A binder for this site on 6,7-dimethyl-8-ribityllumazine synthase from Pyrobaculum neutrophilum faced a mixed chemical problem: the helical surface interleaved greasy side chains with charged and polar ones, which are costly to take out of water. All structures and outcomes here were computed, not measured.

The target sequence: MVRLALVVAEFNYDITSLMLQKAIEHARFLGAEVTYVVKVPGVYDIPMVLKDVVAKSDVDAVATLGAVIQGATKHDELVAQQAARKILDIAVEVDKPITLGIIGHGANRMQALERVEEYARRAVEAAVKLARRKKLLKDAKYSGATVYVE

The starting 64-residue minibinder: VEYLFKYEDDDGLELYVMAEKDGRYVLEIYHKGKLKLDVLFSSEEEAVEQAKIFKKGWEEDRNV

Computed backbone of the complex, before any changes:
Amino acid sequence: MVRLALVVAEFNYDITSLMLQKAIEHARFLGAEVTYVVKVPGVYDIPMVLKDVVAKSDVDAVATLGAVIQGATKHDELVAQQAARKILDIAVEVDKPITLGIIGHGANRMQALERVEEYARRAVEAAVKLARRKKLLKDAKYSGATVYVE
Amino acid sequence: VEYLFKYEDDDGLELYVMAEKDGRYVLEIYHKGKLKLDVLFSSEEEAVEQAKIFKKGWEEDRNV
Repeated sequence: MVRLALVVAEFNYDITSLMLQKAIEHARFLGAEVTYVVKVPGVYDIPMVLKDVVAKSDVDAVATLGAVIQGATKHDELVAQQAARKILDIAVEVDKPITLGIIGHGANRMQALERVEEYARRAVEAAVKLARRKKLLKDAKYSGATVYVE
Repeated sequence: VEYLFKYEDDDGLELYVMAEKDGRYVLEIYHKGKLKLDVLFSSEEEAVEQAKIFKKGWEEDRNV
């Protein structure tokens, strides 16, 4: 059973709290256990906790959840892009999957609402599947035929 | 239909909280007659609180 942590930004909480609910629902559907929900003030604060979260022995994967909505300053949008870049840098550095569920790119509130379910589900599904596939890959052995890790 | 929470405004937002027959509570969010999202909660209090959080964010977009 994959043990999943969720790191959720409080900025635009009317959107991110809905993302959190959909993420918990989808984790349950996939047969994963949500062990931690870590709330951080903003999207750019997510990287600050990631190494600490993956260090937990009861965490196999992390999904990150956030939203930057139209009406934010151009500075806020740029900072969110940099946060996403740093999250990916950390994800390749550590040995546990960390995935992105960050709504942005000029979404207004209603457009963000339409993306809540998709972004939350995709981030959770990728985290759970990557955790399972990393385990399968570690145990896989080539013996003359292509091995599919799926 | 019995609404445990109902909000509608002139800008087309509609928020409804209702009990489901499985003992859960649904929040439905409509804009201009179109369902944008529905979310299930285990308690009425959680569903109503979420509706109020969304309403507040919506009102802030309009500079209320």

The binder met the target mainly through strands 3 and 4 and helix 1. Each step mutated the parent sequence, meaning the best binder up to that point.

With L37V+Q50L, the parent sequence was predicted to remain the better binder. On strand 4, Leu37 had reached target Leu18, Lys22, Leu113 and Val116, whereas the shorter valine reached only Leu113. On the helix, Leu50 still touched target Leu18 but could not replace glutamine's hydrogen bond to Ser17. Either loss could have mattered.

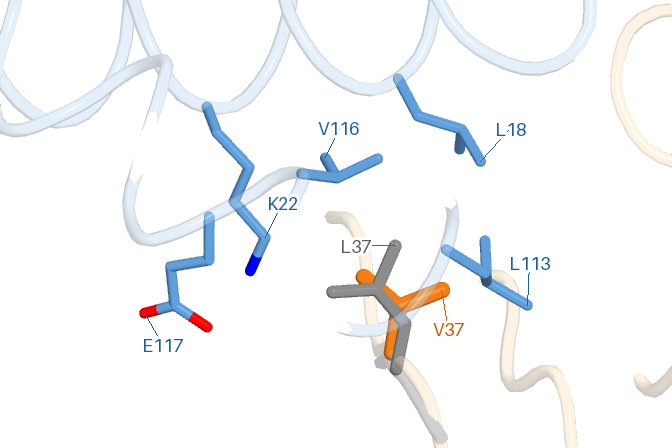
L37V, with the old side chain gray, the new one orange, and target Leu18, Lys22, Leu113 and Val116 blue. The close-ups each come from a single predicted structure, whose polar contacts are dashed; the text counts only contacts that most of the models share.

For H31F+W58E+D61E, predicted affinity was flat, and the parent sequence stayed. Phe31 on strand 3 preserved the contact with target Met110. On the helix, Glu58 gave up Met110 and took over the salt bridge to target Arg109 from position 61. That exchange may have offset the loosening of binder Phe54 and Gly57.

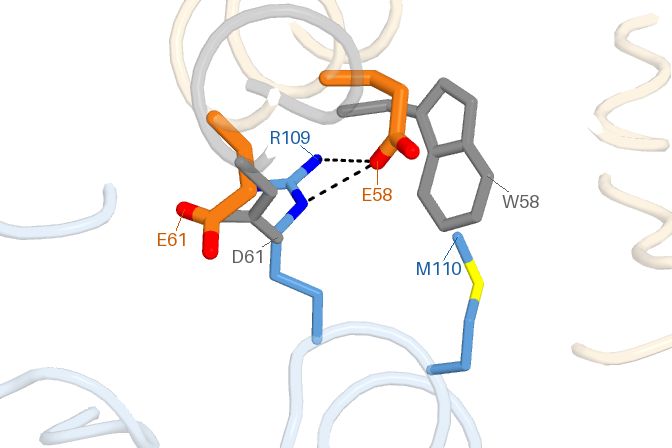
W58E+D61E beside target Arg109 and Met110.

The computed verdict on L13I+H31F+I53V was steady binding, so none was retained. Binder Ile13 on strand 2 joined Phe31 against target Met110, and Val53 on the helix kept target Tyr13 and Asp14. Binder Phe54 lost target Arg109 and Met110 but picked up Leu18, so gains and losses apparently balanced.

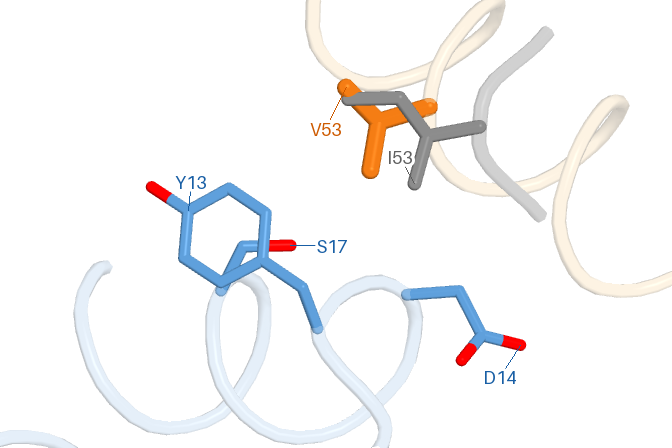
I53V beside target Tyr13, Asp14 and Ser17.

Relative to the parent sequence, Y30W+K34E gave an equivalent predicted binder and was set aside. Neither position, on strands 3 and 4 respectively, engaged the target consistently before or after, which probably explained why even a charge reversal went unnoticed.

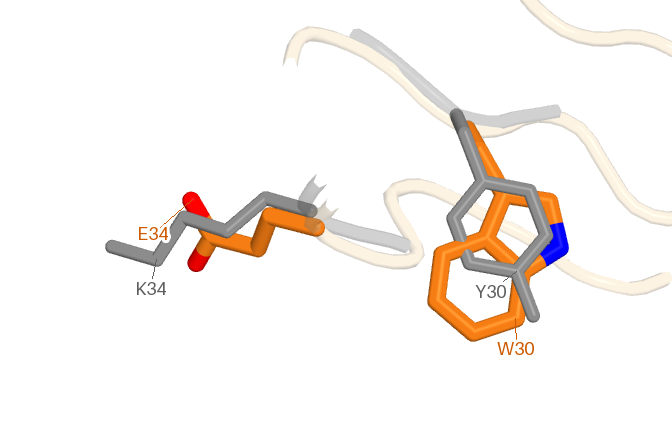
Y30W+K34E, with no target residue near enough to draw.

In silico, L40N+F54V+G57D lowered affinity sharply. Leu40 on strand 4 had only grazed the target, but Phe54 had lain against target Arg109, Met110 and Leu113, and Gly57 had made a backbone hydrogen bond to Arg109. The mutant could not be placed reliably, so losing the ring or adding an acid near target Asp14 remained only guesses at a cause.

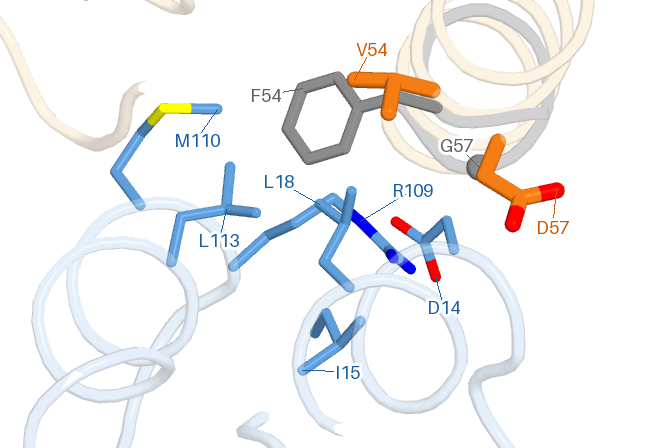
F54V+G57D with target Asp14, Arg109, Met110 and Leu113.

With I53L+E60R+D61R, all on the helix, the parent sequence was predicted to be slightly outperformed. Leu53 retained target Tyr13 and Asp14, and position 60 still had no lasting contact. Arg61 replaced a salt bridge to target Arg109 with a like-charge pairing, and the binder's Gly57 hydrogen bond disappeared. These contacts did not explain the gain, but all three mutations went forward.

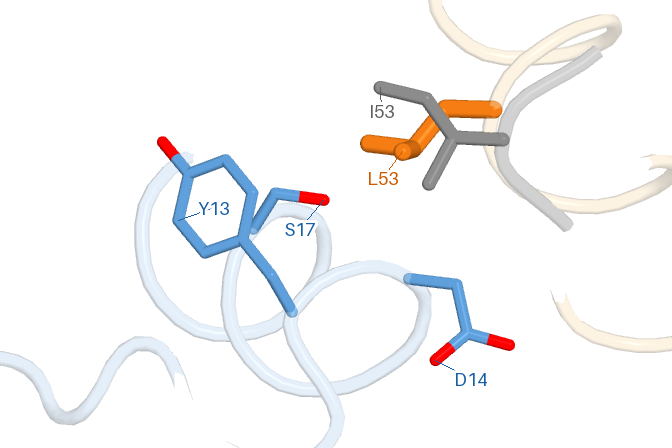
I53L beside target Tyr13, Asp14 and Ser17.

For G57A+R61D, predicted affinity went up, and both were kept. Where glycine had scarcely reached target Asp14 and Arg109, alanine rested against both; it also generally stabilizes a helix. Asp61 restored the salt bridge to Arg109 in place of a likely repulsion. Both changes made chemical sense, though this step could not apportion the credit.

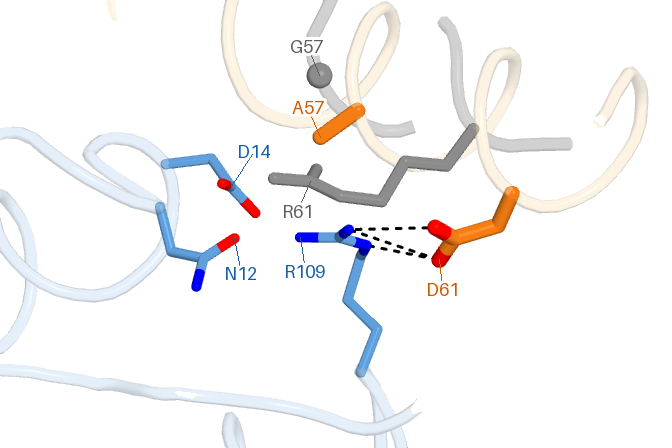
G57A+R61D with target Asn12, Asp14 and Arg109.

The modelled verdict on H31V+L37Q was much weaker binding. Val31 still touched target Met110, although binder Phe54 and Trp58 no longer did. Gln37 formed hydrogen bonds to target Glu117 and the Leu113 backbone but let go of Leu18 and Val116. The new polar bonds were plausibly poor payment for the lost hydrophobic packing.

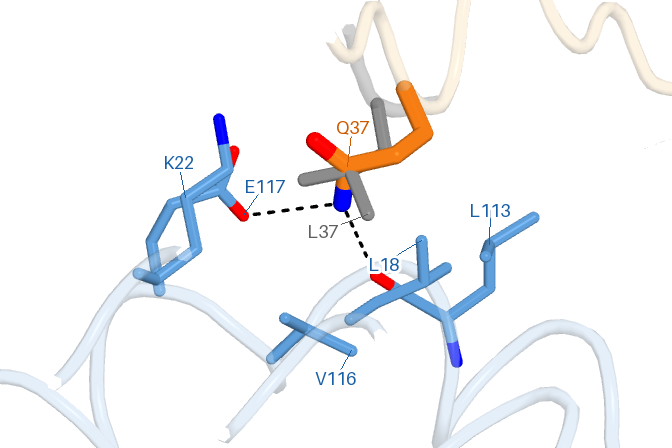
L37Q among target Leu18, Leu113, Val116 and Glu117.

Compared with the parent sequence, L40Y+A57L made a far poorer predicted binder. Position 40 remained marginal, while Leu57 kept target Asp14 but lost Arg109. Strand 4 also shed contacts with target Gln21, Lys22 and Val116, suggesting that the bulkier leucine may have shifted the whole binder.

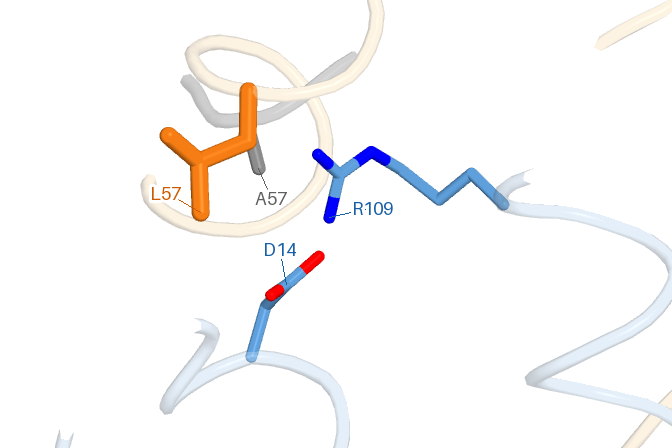
A57L beside target Asp14 and Arg109.

In the calculation, H31I+V39A lowered affinity. Val39 on strand 4 had nestled against target Leu18 and Gln21, whereas alanine hardly reached the surface. Ile31 held target Met110, but binder Phe54 and Trp58 lost it. Thinner packing at either patch could have been responsible.

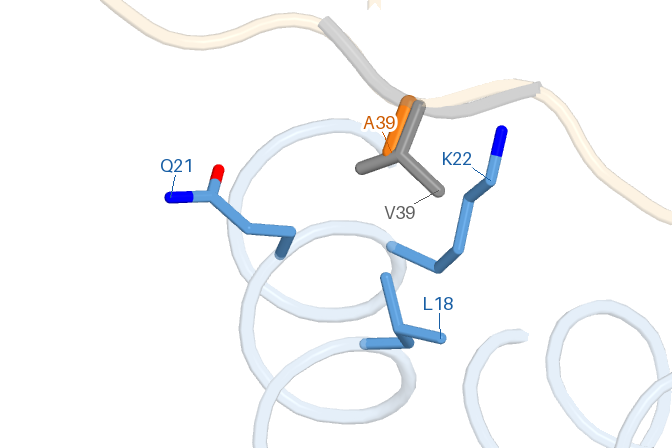
V39A with target Leu18, Gln21 and Lys22.

With L37G+Q50F, the parent sequence was expected to remain the better binder by far. Gly37 lost target Leu18 and Val116 and merely brushed Leu113, and glycine may also have loosened the strand. Phe50 lay against target Asp14 and Leu18 but sacrificed the hydrogen bond to Ser17.

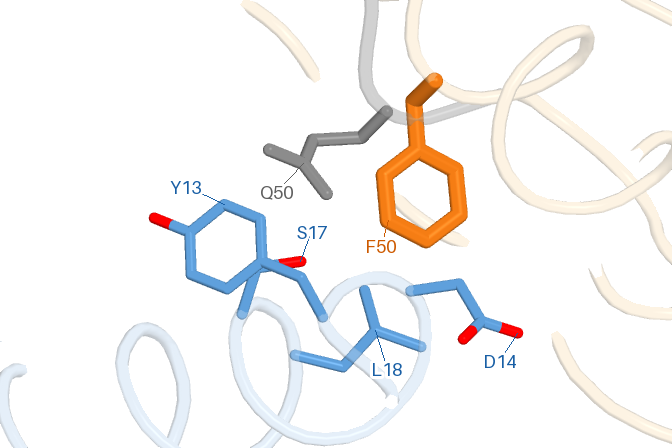
Q50F among target Tyr13, Asp14, Ser17 and Leu18.

For Q50S+F54H, predicted affinity went down. Ser50 seemed too short to keep the hydrogen bond to target Ser17. His54 found one to target Asp14 but lost Met110, while binder Lys36 and Leu37 came away from target Leu113. A polar ring probably suited this greasy patch less well.

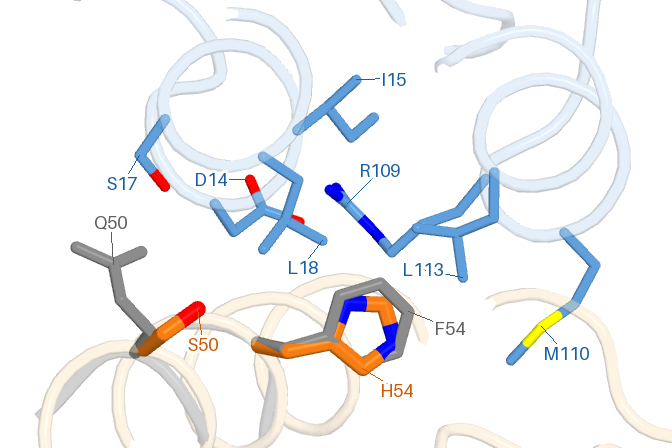
Q50S+F54H with target Asp14, Ser17, Arg109, Met110 and Leu113.

The computed verdict on L40Y+Q50N was improved binding, and both entered the parent sequence. Tyr40, like leucine, only skimmed target Gln21 and Glu25. Asn50 kept the hydrogen bond to target Ser17 and added packing against Leu18. The shorter amide may have fitted more snugly, although a contribution from tyrosine could not be excluded. Its presence here also pointed toward A57L as the earlier liability.

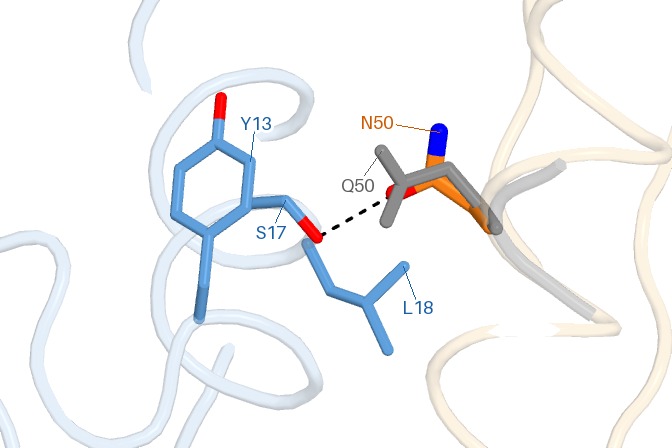
Q50N beside target Tyr13, Ser17 and Leu18.

Relative to the parent sequence, L53I+W58K made a poorer predicted binder. Ile53 still met target Tyr13 and Asp14, and Lys58 still met Met110, so the direct contacts explained little. The cost may have arisen elsewhere, as binder Leu37 lost target Leu113 and binder Asn50 lost target Leu18.

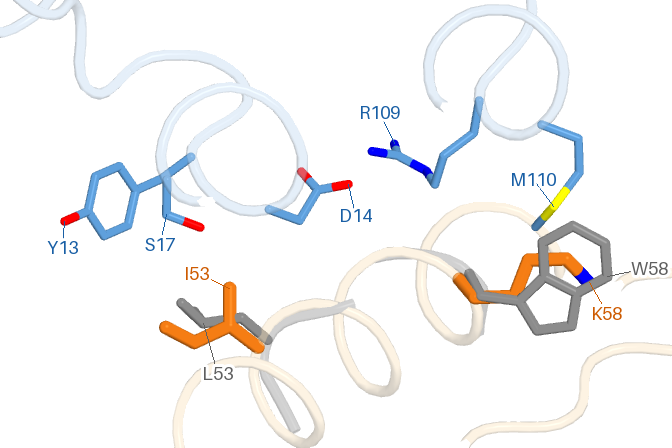
L53I+W58K with target Tyr13, Asp14, Arg109 and Met110.

In silico, L37E+Y40N reduced affinity. Glu37 gained a salt bridge to target Lys22, but abandoned Leu18 and Val116 and sat near the like charge of Glu117. Asn40 stayed peripheral. Once again, a polar partner seemed not to compensate for leucine's packing.

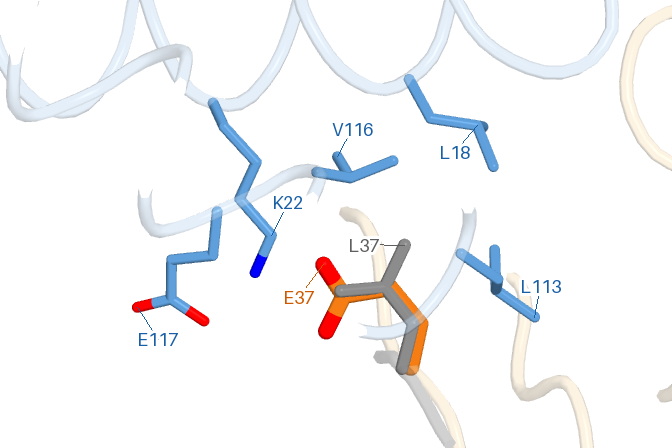
L37E among target Leu18, Lys22, Leu113, Val116 and Glu117.

With H31W+W58D+D61E, the parent sequence was predicted to stay far ahead. Trp31 kept target Met110 and Glu61 kept the salt bridge to Arg109, but Asp58 lost Met110 and, unlike the earlier Glu58, found no replacement partner. Binder Leu53 and Ala57 also lost target Asp14 and Arg109, respectively, so the helix may have been seated less well.

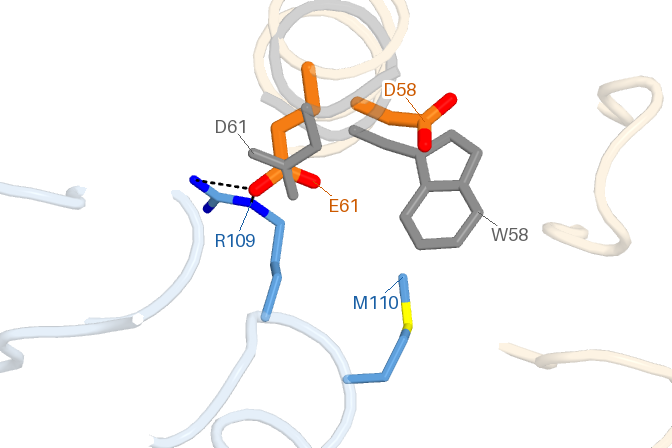
W58D+D61E beside target Arg109 and Met110.

The best design overall carried L40Y+Q50N+I53L+G57A+E60R. It was predicted to bind far better than the start, with a confidently modelled interface.

Its sequence: VEYLFKYEDDDGLELYVMAEKDGRYVLEIYHKGKLKLDVYFSSEEEAVENAKLFKKAWERDRNV

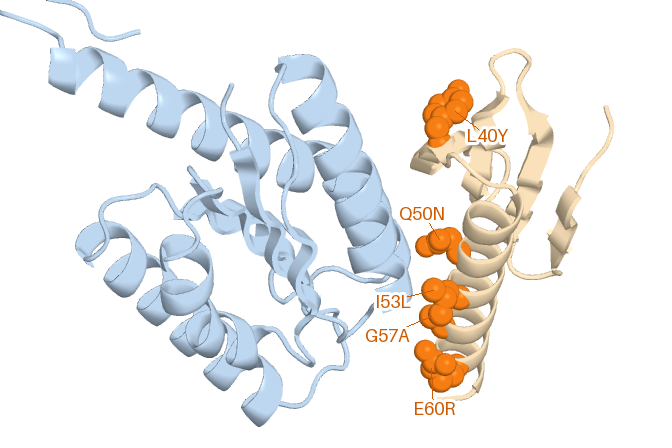
The final complex, with the target pale blue, the binder pale orange and the side chains changed from the start as orange spheres.

The predictions favored a hydrophobic center covering target Leu18, Met110, Leu113 and Val116. The binder supplied it through Leu37, Val39 and Phe54, supported by Ile29, His31 and Trp58. Along the binder's helix, they favored a short amide at 50 for target Ser17, leucine at 53 for Tyr13 and Asp14, a small alanine at 57, and an acid at 61 facing Arg109. Binder Lys36 and Asp38 added salt bridges to target Glu114 and Lys22.

Because mutations always came in groups, individual preferences remained inferences. With that caution, the predictions argued against shortening Leu37 or making it polar, shrinking Val39 or Phe54, placing bulk or charge at 57, leaving 58 without a partner, and giving up the hydrogen bond at 50.